# Fitting a nanobody to a blue-light sensor

The target is a Sulfitobacter protein of the BLUF family (sensors of blue light using FAD).

Target sequence: MIYQMIYFSTAVARLNEAQISDLLKQSKANNARDGLTGLLVYHDRLFFQIIEGDRDKVEACYNRIQKDQRHRKLFLMWEGDSEKRAFDDWKMAYECEATHASSLSIQKLKKNPSDVTGGDPYIACAIQNVLSDFRELR

Starting nanobody: DVQLQESGGGLVQAGGSLRLSCAASGSVSSFIAMGWWRQAPGKEREFVARIFPGGYIYLADSVKGRFTISIDSAENTLALQMNRLKPEDTAVYYCFAFNYDEYWGQGTQVTVSS

Predicted complex (target, then binder):
Amino acid sequence: MIYQMIYFSTAVARLNEAQISDLLKQSKANNARDGLTGLLVYHDRLFFQIIEGDRDKVEACYNRIQKDQRHRKLFLMWEGDSEKRAFDDWKMAYECEATHASSLSIQKLKKNPSDVTGGDPYIACAIQNVLSDFRELR
Amino acid sequence: DVQLQESGGGLVQAGGSLRLSCAASGSVSSFIAMGWWRQAPGKEREFVARIFPGGYIYLADSVKGRFTISIDSAENTLALQMNRLKPEDTAVYYCFAFNYDEYWGQGTQVTVSS
């Protein structure tokens, strides 16, 4: 069984390009080390993350994020078990051209979220619903 | 600016039910998250229930199986159905909404007598 968490948080301030790059690098390294896959979406100070893997690793990741100074507050949307992973790696989506293997543009994600999720209908639906509520993307 | 107004509080005997409502000055469907928090006398405000886009619901452990949260788009309200009420549920209940900023209502008193 694979444990999944879906949550929102807000950045203390808008991230600039250097801060986004640092977050992507740090998160990719940490998640690869811990066998975590998923998707982090950043738009206009809002974070939305789906993270999955071994339960103890997912819970540890969530607890570290609660203490991270880049986040103001976490809102847990969902947690539970799945028979298989929805993601084959961990990626970050934000407003940019895709310039790193672990990144993609929010516009491409909005057009076809199933390309990221391996066809998981619940996860794709969650992504689509959240992206429809982003101010600039509506 | 967003205004939230709770209603439906009151006095009820243990085992009874109440339904709280929260009216918003803007569309309830435009918030990223809405929910309910409560504060008992002498205690810190605590989370009760939250609803996210697509109808995803998260409930505090202390209210699971007894409380239900919902959005009524036609009435433009957030609701909290509270069943099998206990004296421990006595508190001021606050409506909460989130859309990049936090918005709070004034609160409504719920008193559960034994």
């Amino acid at each position: 069984m694979i444990y999944q968490m879906i949550y929102f948080s807000t950045a203390v301030a808008r991230l600039n390009e250097a801060q986004i790059s640092d977050l992507l690098k740090q998160s990719k390294a940490n998640n690869a080390r811990d066998g975590l896959t998923g998707l982090l979406v950043y738009h206009d100070r809002l974070f939305f993350q789906i993270i999955e893997g071994d339960r103890d690793k997912v819970e540890a990741c969530y607890n570290r994020i609660q203490k991270d100074q880049r986040h103001r507050k976490l809102f847990l949307m969902w947690e539970g078990d799945s028979e298989k992973r929805a993601f084959d790696d961990w990626k970050m989506a934000y407003e940019c051209e895709a310039t790193h293997a672990s990144s993609l543009s929010i516009q491409k994600l909005k057009k076809n979220p199933s390309d990221v999720t391996g066809g998981d209908p619940y996860i794709a639906c969650a992504i689509q619903n959240v992206l429809s509520d982003f101010r600039e993307l509506r | 600016d967003v205004q939230l107004q709770e209603s439906g509080g009151g006095l009820v005997q243990a085992g009874g039910s109440l339904r709280l409502s929260c009216a918003a000055s803007g569309s309830v469907s435009s918030f990223i998250a809405m929910g309910w928090w409560r504060q008992a006398p002498g205690k810190e405000r605590e989370f009760v229930a939250r609803i996210f886009p697509g109808g995803y619901i998260y409930l505090a452990d202390s209210v699971k199986g007894r409380f239900t949260i919902s959005i009524d788009s036609a009435e433009n309200t957030l609701a909290l159905q509270m069943n099998r009420l206990k004296p421990e549920d006595t508190a001021v209940y606050y409506c909460f909404a989130f859309n990049y900023d936090e918005y709070w209502g004034q609160g409504t008193q719920v008193t559960v007598s034994s």

The target site spans strands bearing Phe8, Thr10, Leu46 and Phe75 to Trp78, a helical stretch from Tyr122 to Phe134, and loops with charged residues such as Asp44 and Lys73. Numbering is sequential along each chain and follows no antibody scheme. All structures and binding effects are computed rather than measured, and may be mistaken.

Each step mutates the reference, meaning the best nanobody so far. The first reference, the starting design, has no reliably modelled position on the target.

## 1. Positions 57 and 100

Phenylalanine in place of Ile57 in CDR2, with tryptophan in place of Tyr100 in CDR3, is predicted to be neutral. The larger side chains leave the binding mode unresolved, and neither is kept.

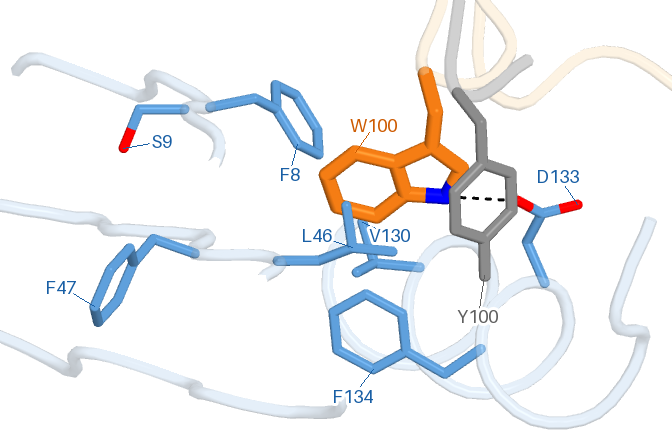
Tryptophan (orange) in place of Tyr100 (gray) near target Phe8, Leu46 and Phe134 (blue), with the old binder laid onto the new pose. The close-ups each come from a single predicted structure, whose polar contacts are dashed; the text follows the consensus of the predictions, so the two can differ.

## 2. Positions 31, 52 and 96

Tyrosine in place of Phe31, methionine in place of Phe52 and tyrosine in place of Phe96, one mutation per CDR, together rank lower. Neither design docks convincingly, so contacts cannot explain the loss. The reference stands.

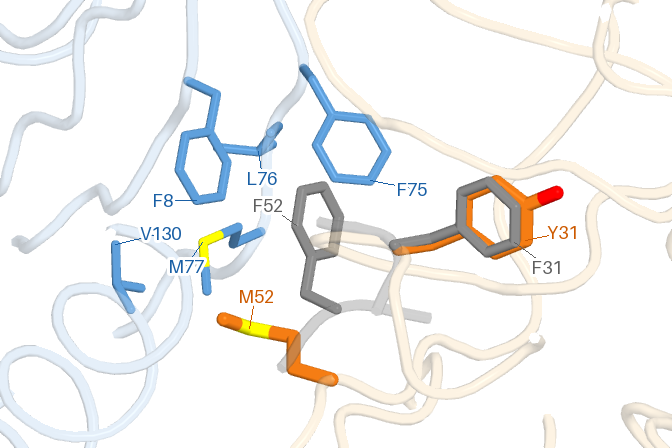
Methionine in place of Phe52 and tyrosine in place of Phe31, with target Phe8, Phe75 and Met77.

## 3. Positions 33 and 56

Valine in place of Ala33 in CDR1 and phenylalanine in place of Tyr56 in CDR2 are predicted to improve binding. A credible pose emerges: Val33 rests on target Phe75, and Phe56 on target Met77, Tyr122 and Ala126. Both mutations add hydrophobic character, which plausibly suits these largely nonpolar partners, though their effects cannot be separated. This becomes the reference.

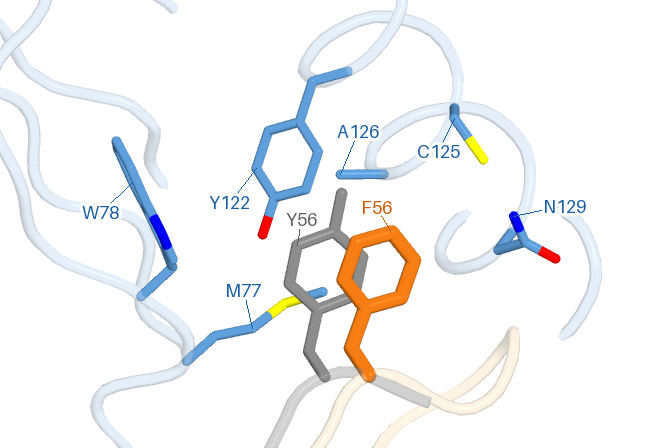
Phenylalanine in place of Tyr56, with target Met77, Tyr122 and Ala126.

## 4. Positions 56, 58 and 98

Predicted affinity is lower with tyrosine in place of Phe56, glutamine in place of Tyr58 and tyrosine in place of Phe98. Residue 56 loses target Met77 and Ala126 while gaining Ile123, and binder Pro53 leaves target Asp133. Gln58 in CDR2 hydrogen-bonds to the target's Met77 backbone, and Tyr98 in CDR3 to its Thr10. Lost packing may outweigh these bonds. The set is dropped.

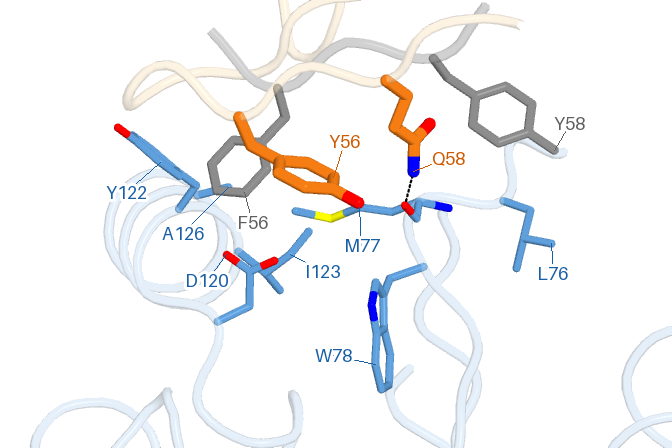
Tyrosine in place of Phe56 and glutamine in place of Tyr58, with target Leu76, Met77 and Tyr122.

## 5. Position 100

Threonine in place of Tyr100 is predicted to be deleterious. The tyrosine lies against target Asp44, Leu46 and Arg135, whereas threonine only grazes target Arg45 and Arg72. It is probably too short to cover this patch, and Tyr100 stays.

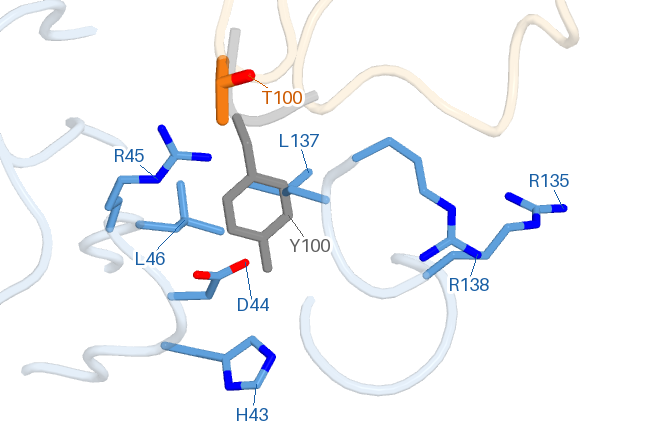
Threonine in place of Tyr100, with target Asp44, Arg45, Leu46 and Arg135.

## 6. Positions 50, 53 and 54

With alanine in place of Arg50, serine in place of Pro53 and leucine in place of Gly54, all in CDR2, the design ranks far lower. In the reference, Arg50 hydrogen-bonds to the target's Leu76 backbone, and Pro53 meets its Asn129, Val130 and Asp133. The variant has no dependable pose, perhaps because both supports go at once, and is discarded.

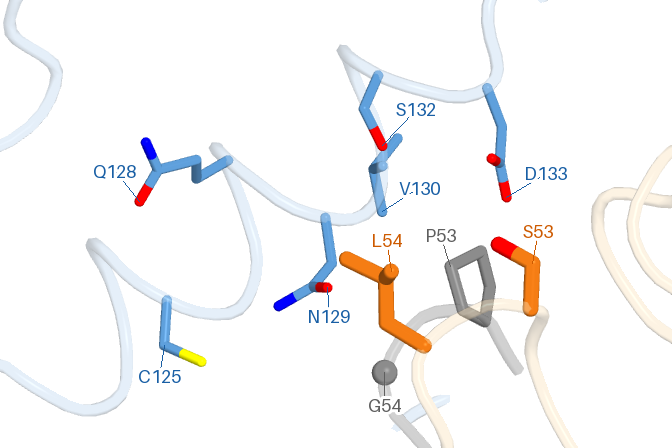
Serine in place of Pro53 and leucine in place of Gly54, laid onto the earlier pose near target Asn129, Val130 and Asp133.

## 7. Positions 29 and 54

Lysine in place of Ser29 in CDR1 and asparagine in place of Gly54 are predicted to impair binding. The original residues merely brush target Asp133 and Asn129, respectively, yet the pose becomes uncertain. Such light contacts explain little, although glycine's small size or backbone freedom may matter. The reference is retained.

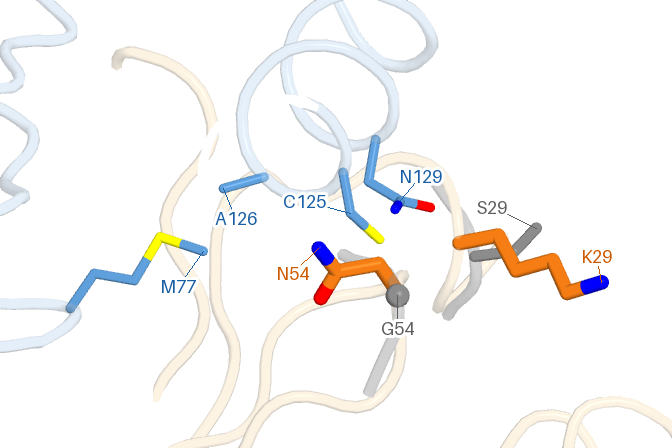
Asparagine in place of Gly54 and lysine in place of Ser29, laid onto the earlier pose, with target Ala126 and Asn129.

## 8. Position 29

Valine in place of Ser29 is predicted to be harmless. A glancing contact with target Asp133 disappears, while binder Phe56 gains target Asn129 and binder Phe98 gains target Lys73. Valine finds no lasting partner, suggesting a peripheral position, and is not adopted.

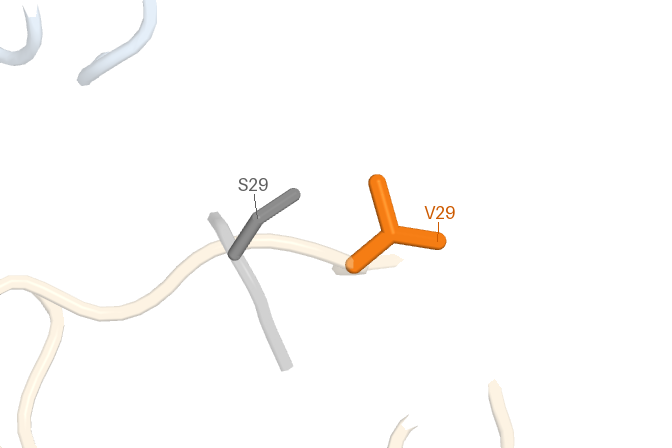
Valine in place of Ser29, with the old binder laid onto the new pose and no target residue close enough to draw.

## 9. Positions 31, 32 and 54

Leucine in place of Phe31, arginine in place of Ile32 and tyrosine in place of Gly54 rank lower together. Leu31 has no stable contact, but Arg32 in CDR1 keeps target Phe8 and adds Asp133 and Leu137, while Tyr54 meets target Asn129 and Ser132. Placing a charge against nonpolar residues may cost more than the added contacts return, though no mutation is isolated. None is kept.

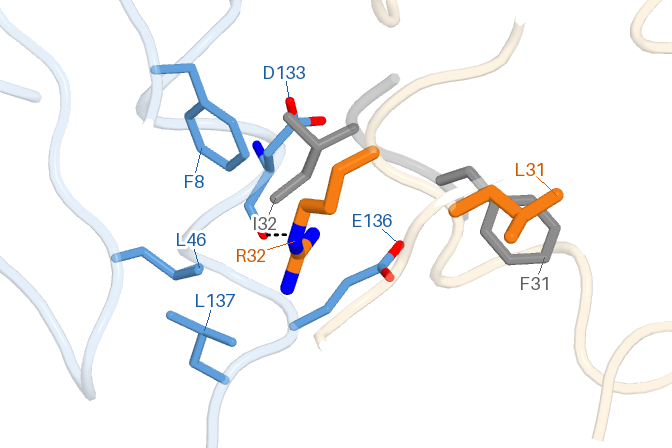
Arginine in place of Ile32 and leucine in place of Phe31, with target Phe8, Asp133 and Leu137.

## 10. Positions 53, 58 and 98

Leucine in place of Pro53, glutamine in place of Tyr58 and tyrosine in place of Phe98 are predicted to be beneficial. Leu53 stays against target Asp133 but exchanges Asn129 and Val130 for the rings of Phe8 and Phe134. Gln58 trades contacts with target Leu76 and Glu79 for hydrogen bonds to the Leu76 and Met77 backbone. Tyr98 hydrogen-bonds to target Thr10, and binder Asp101 gains a salt bridge to target Arg72.

Gln58 and Tyr98 also appear in the lower-ranking step 4, so the difference lies in adding Leu53, keeping Phe56, or both. All three mutations enter the reference.

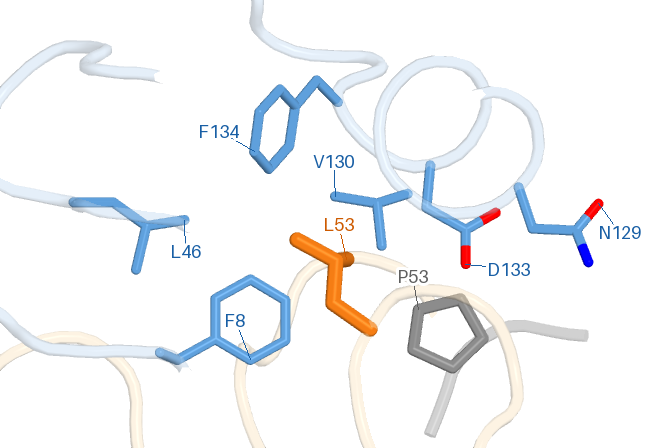
Leucine in place of Pro53, with target Phe8, Asp133 and Phe134.

## 11. Positions 33, 54 and 98

Predicted affinity is much lower with leucine in place of Val33, serine in place of Gly54 and tryptophan in place of Tyr98. Trp98 lacks the bond to target Thr10, and residue 54 switches its hydrogen bond from target Asp133 to Asn129. The pose shifts, separating binder Ile32 from target Leu46, and binder Phe52 from target Phe8 and Phe75. Leu33 and Trp98 both touch target Phe75 and may crowd it. The reference stands.

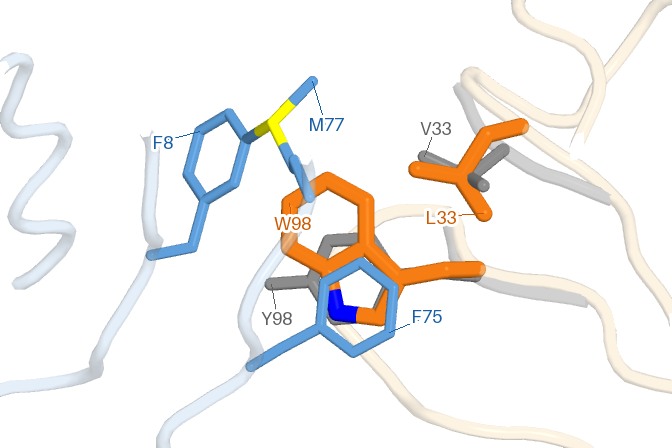
Tryptophan in place of Tyr98 and leucine in place of Val33 near target Phe8, Phe75 and Met77, with the old binder laid onto the new pose.

## 12. Position 100

Lysine in place of Tyr100 is predicted to be helpful. The tyrosine by now rests on target Thr10 and Arg45. Lysine instead lies along target Asp44 and Leu46, forming a salt bridge with Asp44 and a hydrogen bond to its backbone. It appears to combine the reach that threonine lacks with a complementary charge. Binder Asn99 also gains a bond to the target's Arg138 backbone. Lys100 is carried forward.

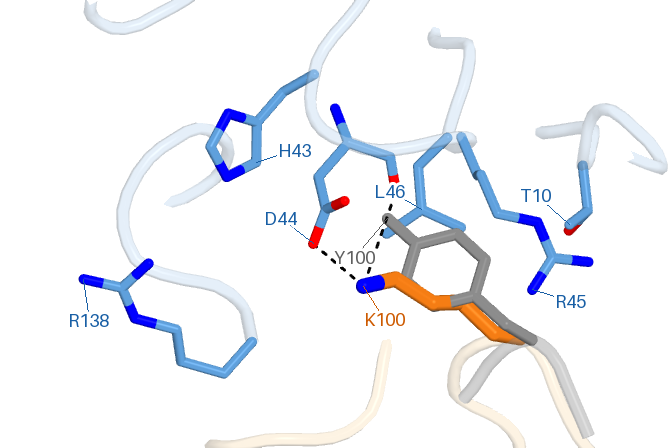
Lysine in place of Tyr100, with target Thr10, Asp44, Arg45 and Leu46.

## 13. Position 102

Aspartate in place of Glu102 in CDR3 ranks about the same. Either acid forms a salt bridge with target Lys73, whose flexibility may absorb the difference in length. Glu102 stays.

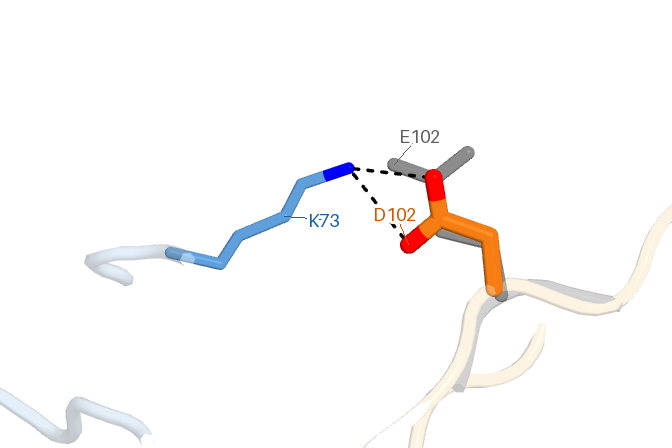
Aspartate in place of Glu102, with target Lys73.

## 14. Position 32

Phenylalanine in place of Ile32 is predicted to be very harmful. Isoleucine nestles among target Phe8, Leu46 and Phe75, whereas the variant cannot be placed reliably. Both residues are hydrophobic, so the ring's size or shape is the likely problem. Ile32 is retained.

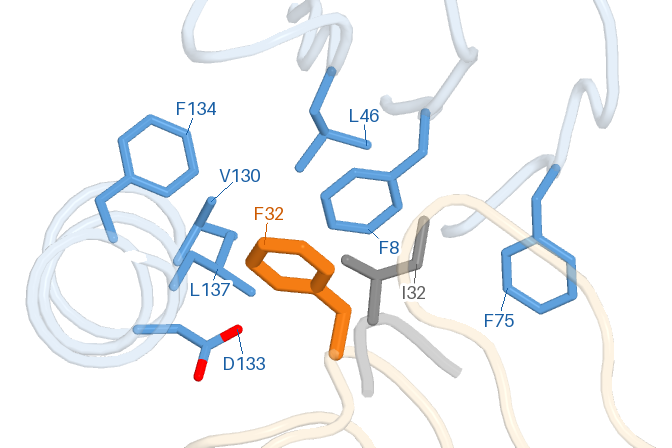
Phenylalanine in place of Ile32, with target Phe8, Leu46 and Phe75.

## 15. Positions 50, 53 and 98

Tyrosine in place of Arg50, methionine in place of Leu53 and phenylalanine in place of Tyr98 are predicted to impair binding severely. Tyr50 loses the bond to the target's Leu76 backbone, and Phe98 lacks the hydroxyl that engages its Thr10. Met53 touches only target Asp133, giving up Phe8, Phe134 and Leu137. Binder Ile57 and Gln58 also lose hydrogen bonds. Any of these losses may contribute, and the set is dropped.

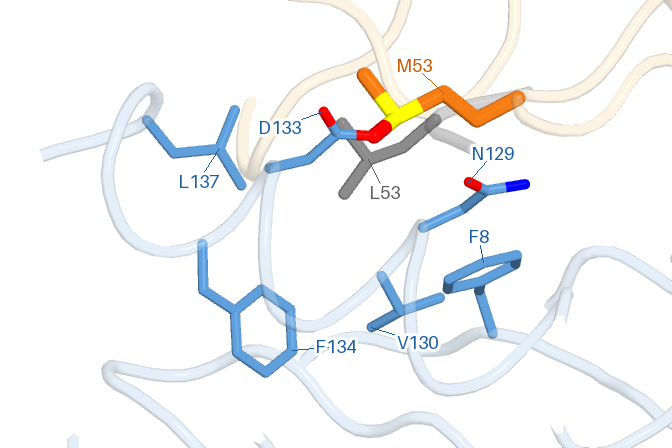
Methionine in place of Leu53, with target Phe8, Asp133, Phe134 and Leu137.

## 16. Position 57

Threonine in place of Ile57 ranks far lower. The hydrogen bond from this residue's backbone to target Tyr122 vanishes. Binder Phe52 and Leu53 both lose target Phe8, and Leu53 also loses target Phe134. Since threonine has the same backbone atoms, the isoleucine side chain may help hold CDR2 in shape. The reference is unchanged.

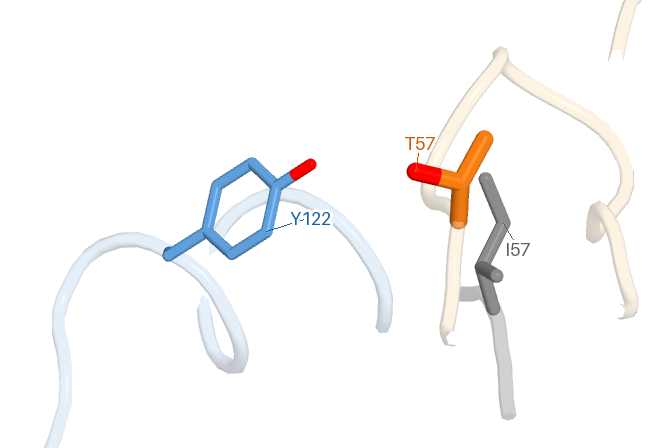
Threonine in place of Ile57, with target Tyr122.

## What the target wants

The best design is that of step 12: DVQLQESGGGLVQAGGSLRLSCAASGSVSSFIVMGWWRQAPGKEREFVARIFLGGFIQLADSVKGRFTISIDSAENTLALQMNRLKPEDTAVYYCFAYNKDEYWGQGTQVTVSS

It carries Val33, Leu53, Phe56, Gln58, Tyr98 and Lys100 and ranks far higher than the start, although confidence in its modelled interface is only moderate.

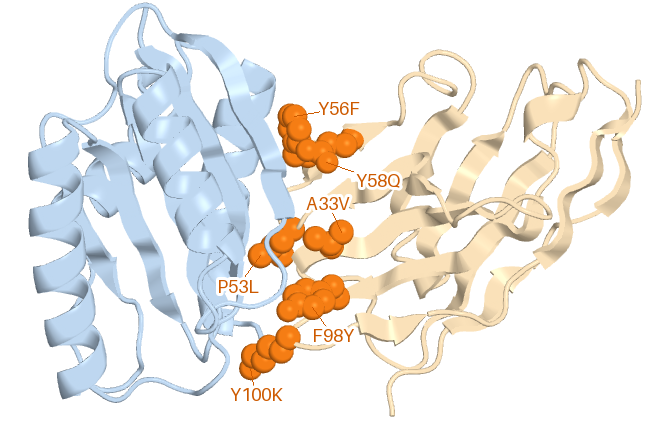
The final complex, with the target pale blue, the binder pale orange and side chains that differ from the start as orange spheres.

The predictions favor a closely fitted hydrophobic centre on target Phe8 and Phe75, built from the binder's aliphatic Ile32, Val33 and Leu53 and aromatic Phe52 and Phe96. Alongside, the nonpolar ring of binder Phe56 covers target Met77 and Tyr122.

Around that centre, they favor matched polar groups. Binder Arg50 and Gln58 hydrogen-bond to the target's strand backbone, and Tyr98 offers a hydroxyl to its Thr10. A long, positive side chain at binder position 100 suits target Asp44, while either acid at 102 serves target Lys73.

The clearest things to avoid in the binder, each predicted from a single mutation, are phenylalanine at 32 and threonine at 57 or 100. The predictions also lean against replacing Gly54 or enlarging Val33 and Tyr98, though that evidence comes only from combined mutations.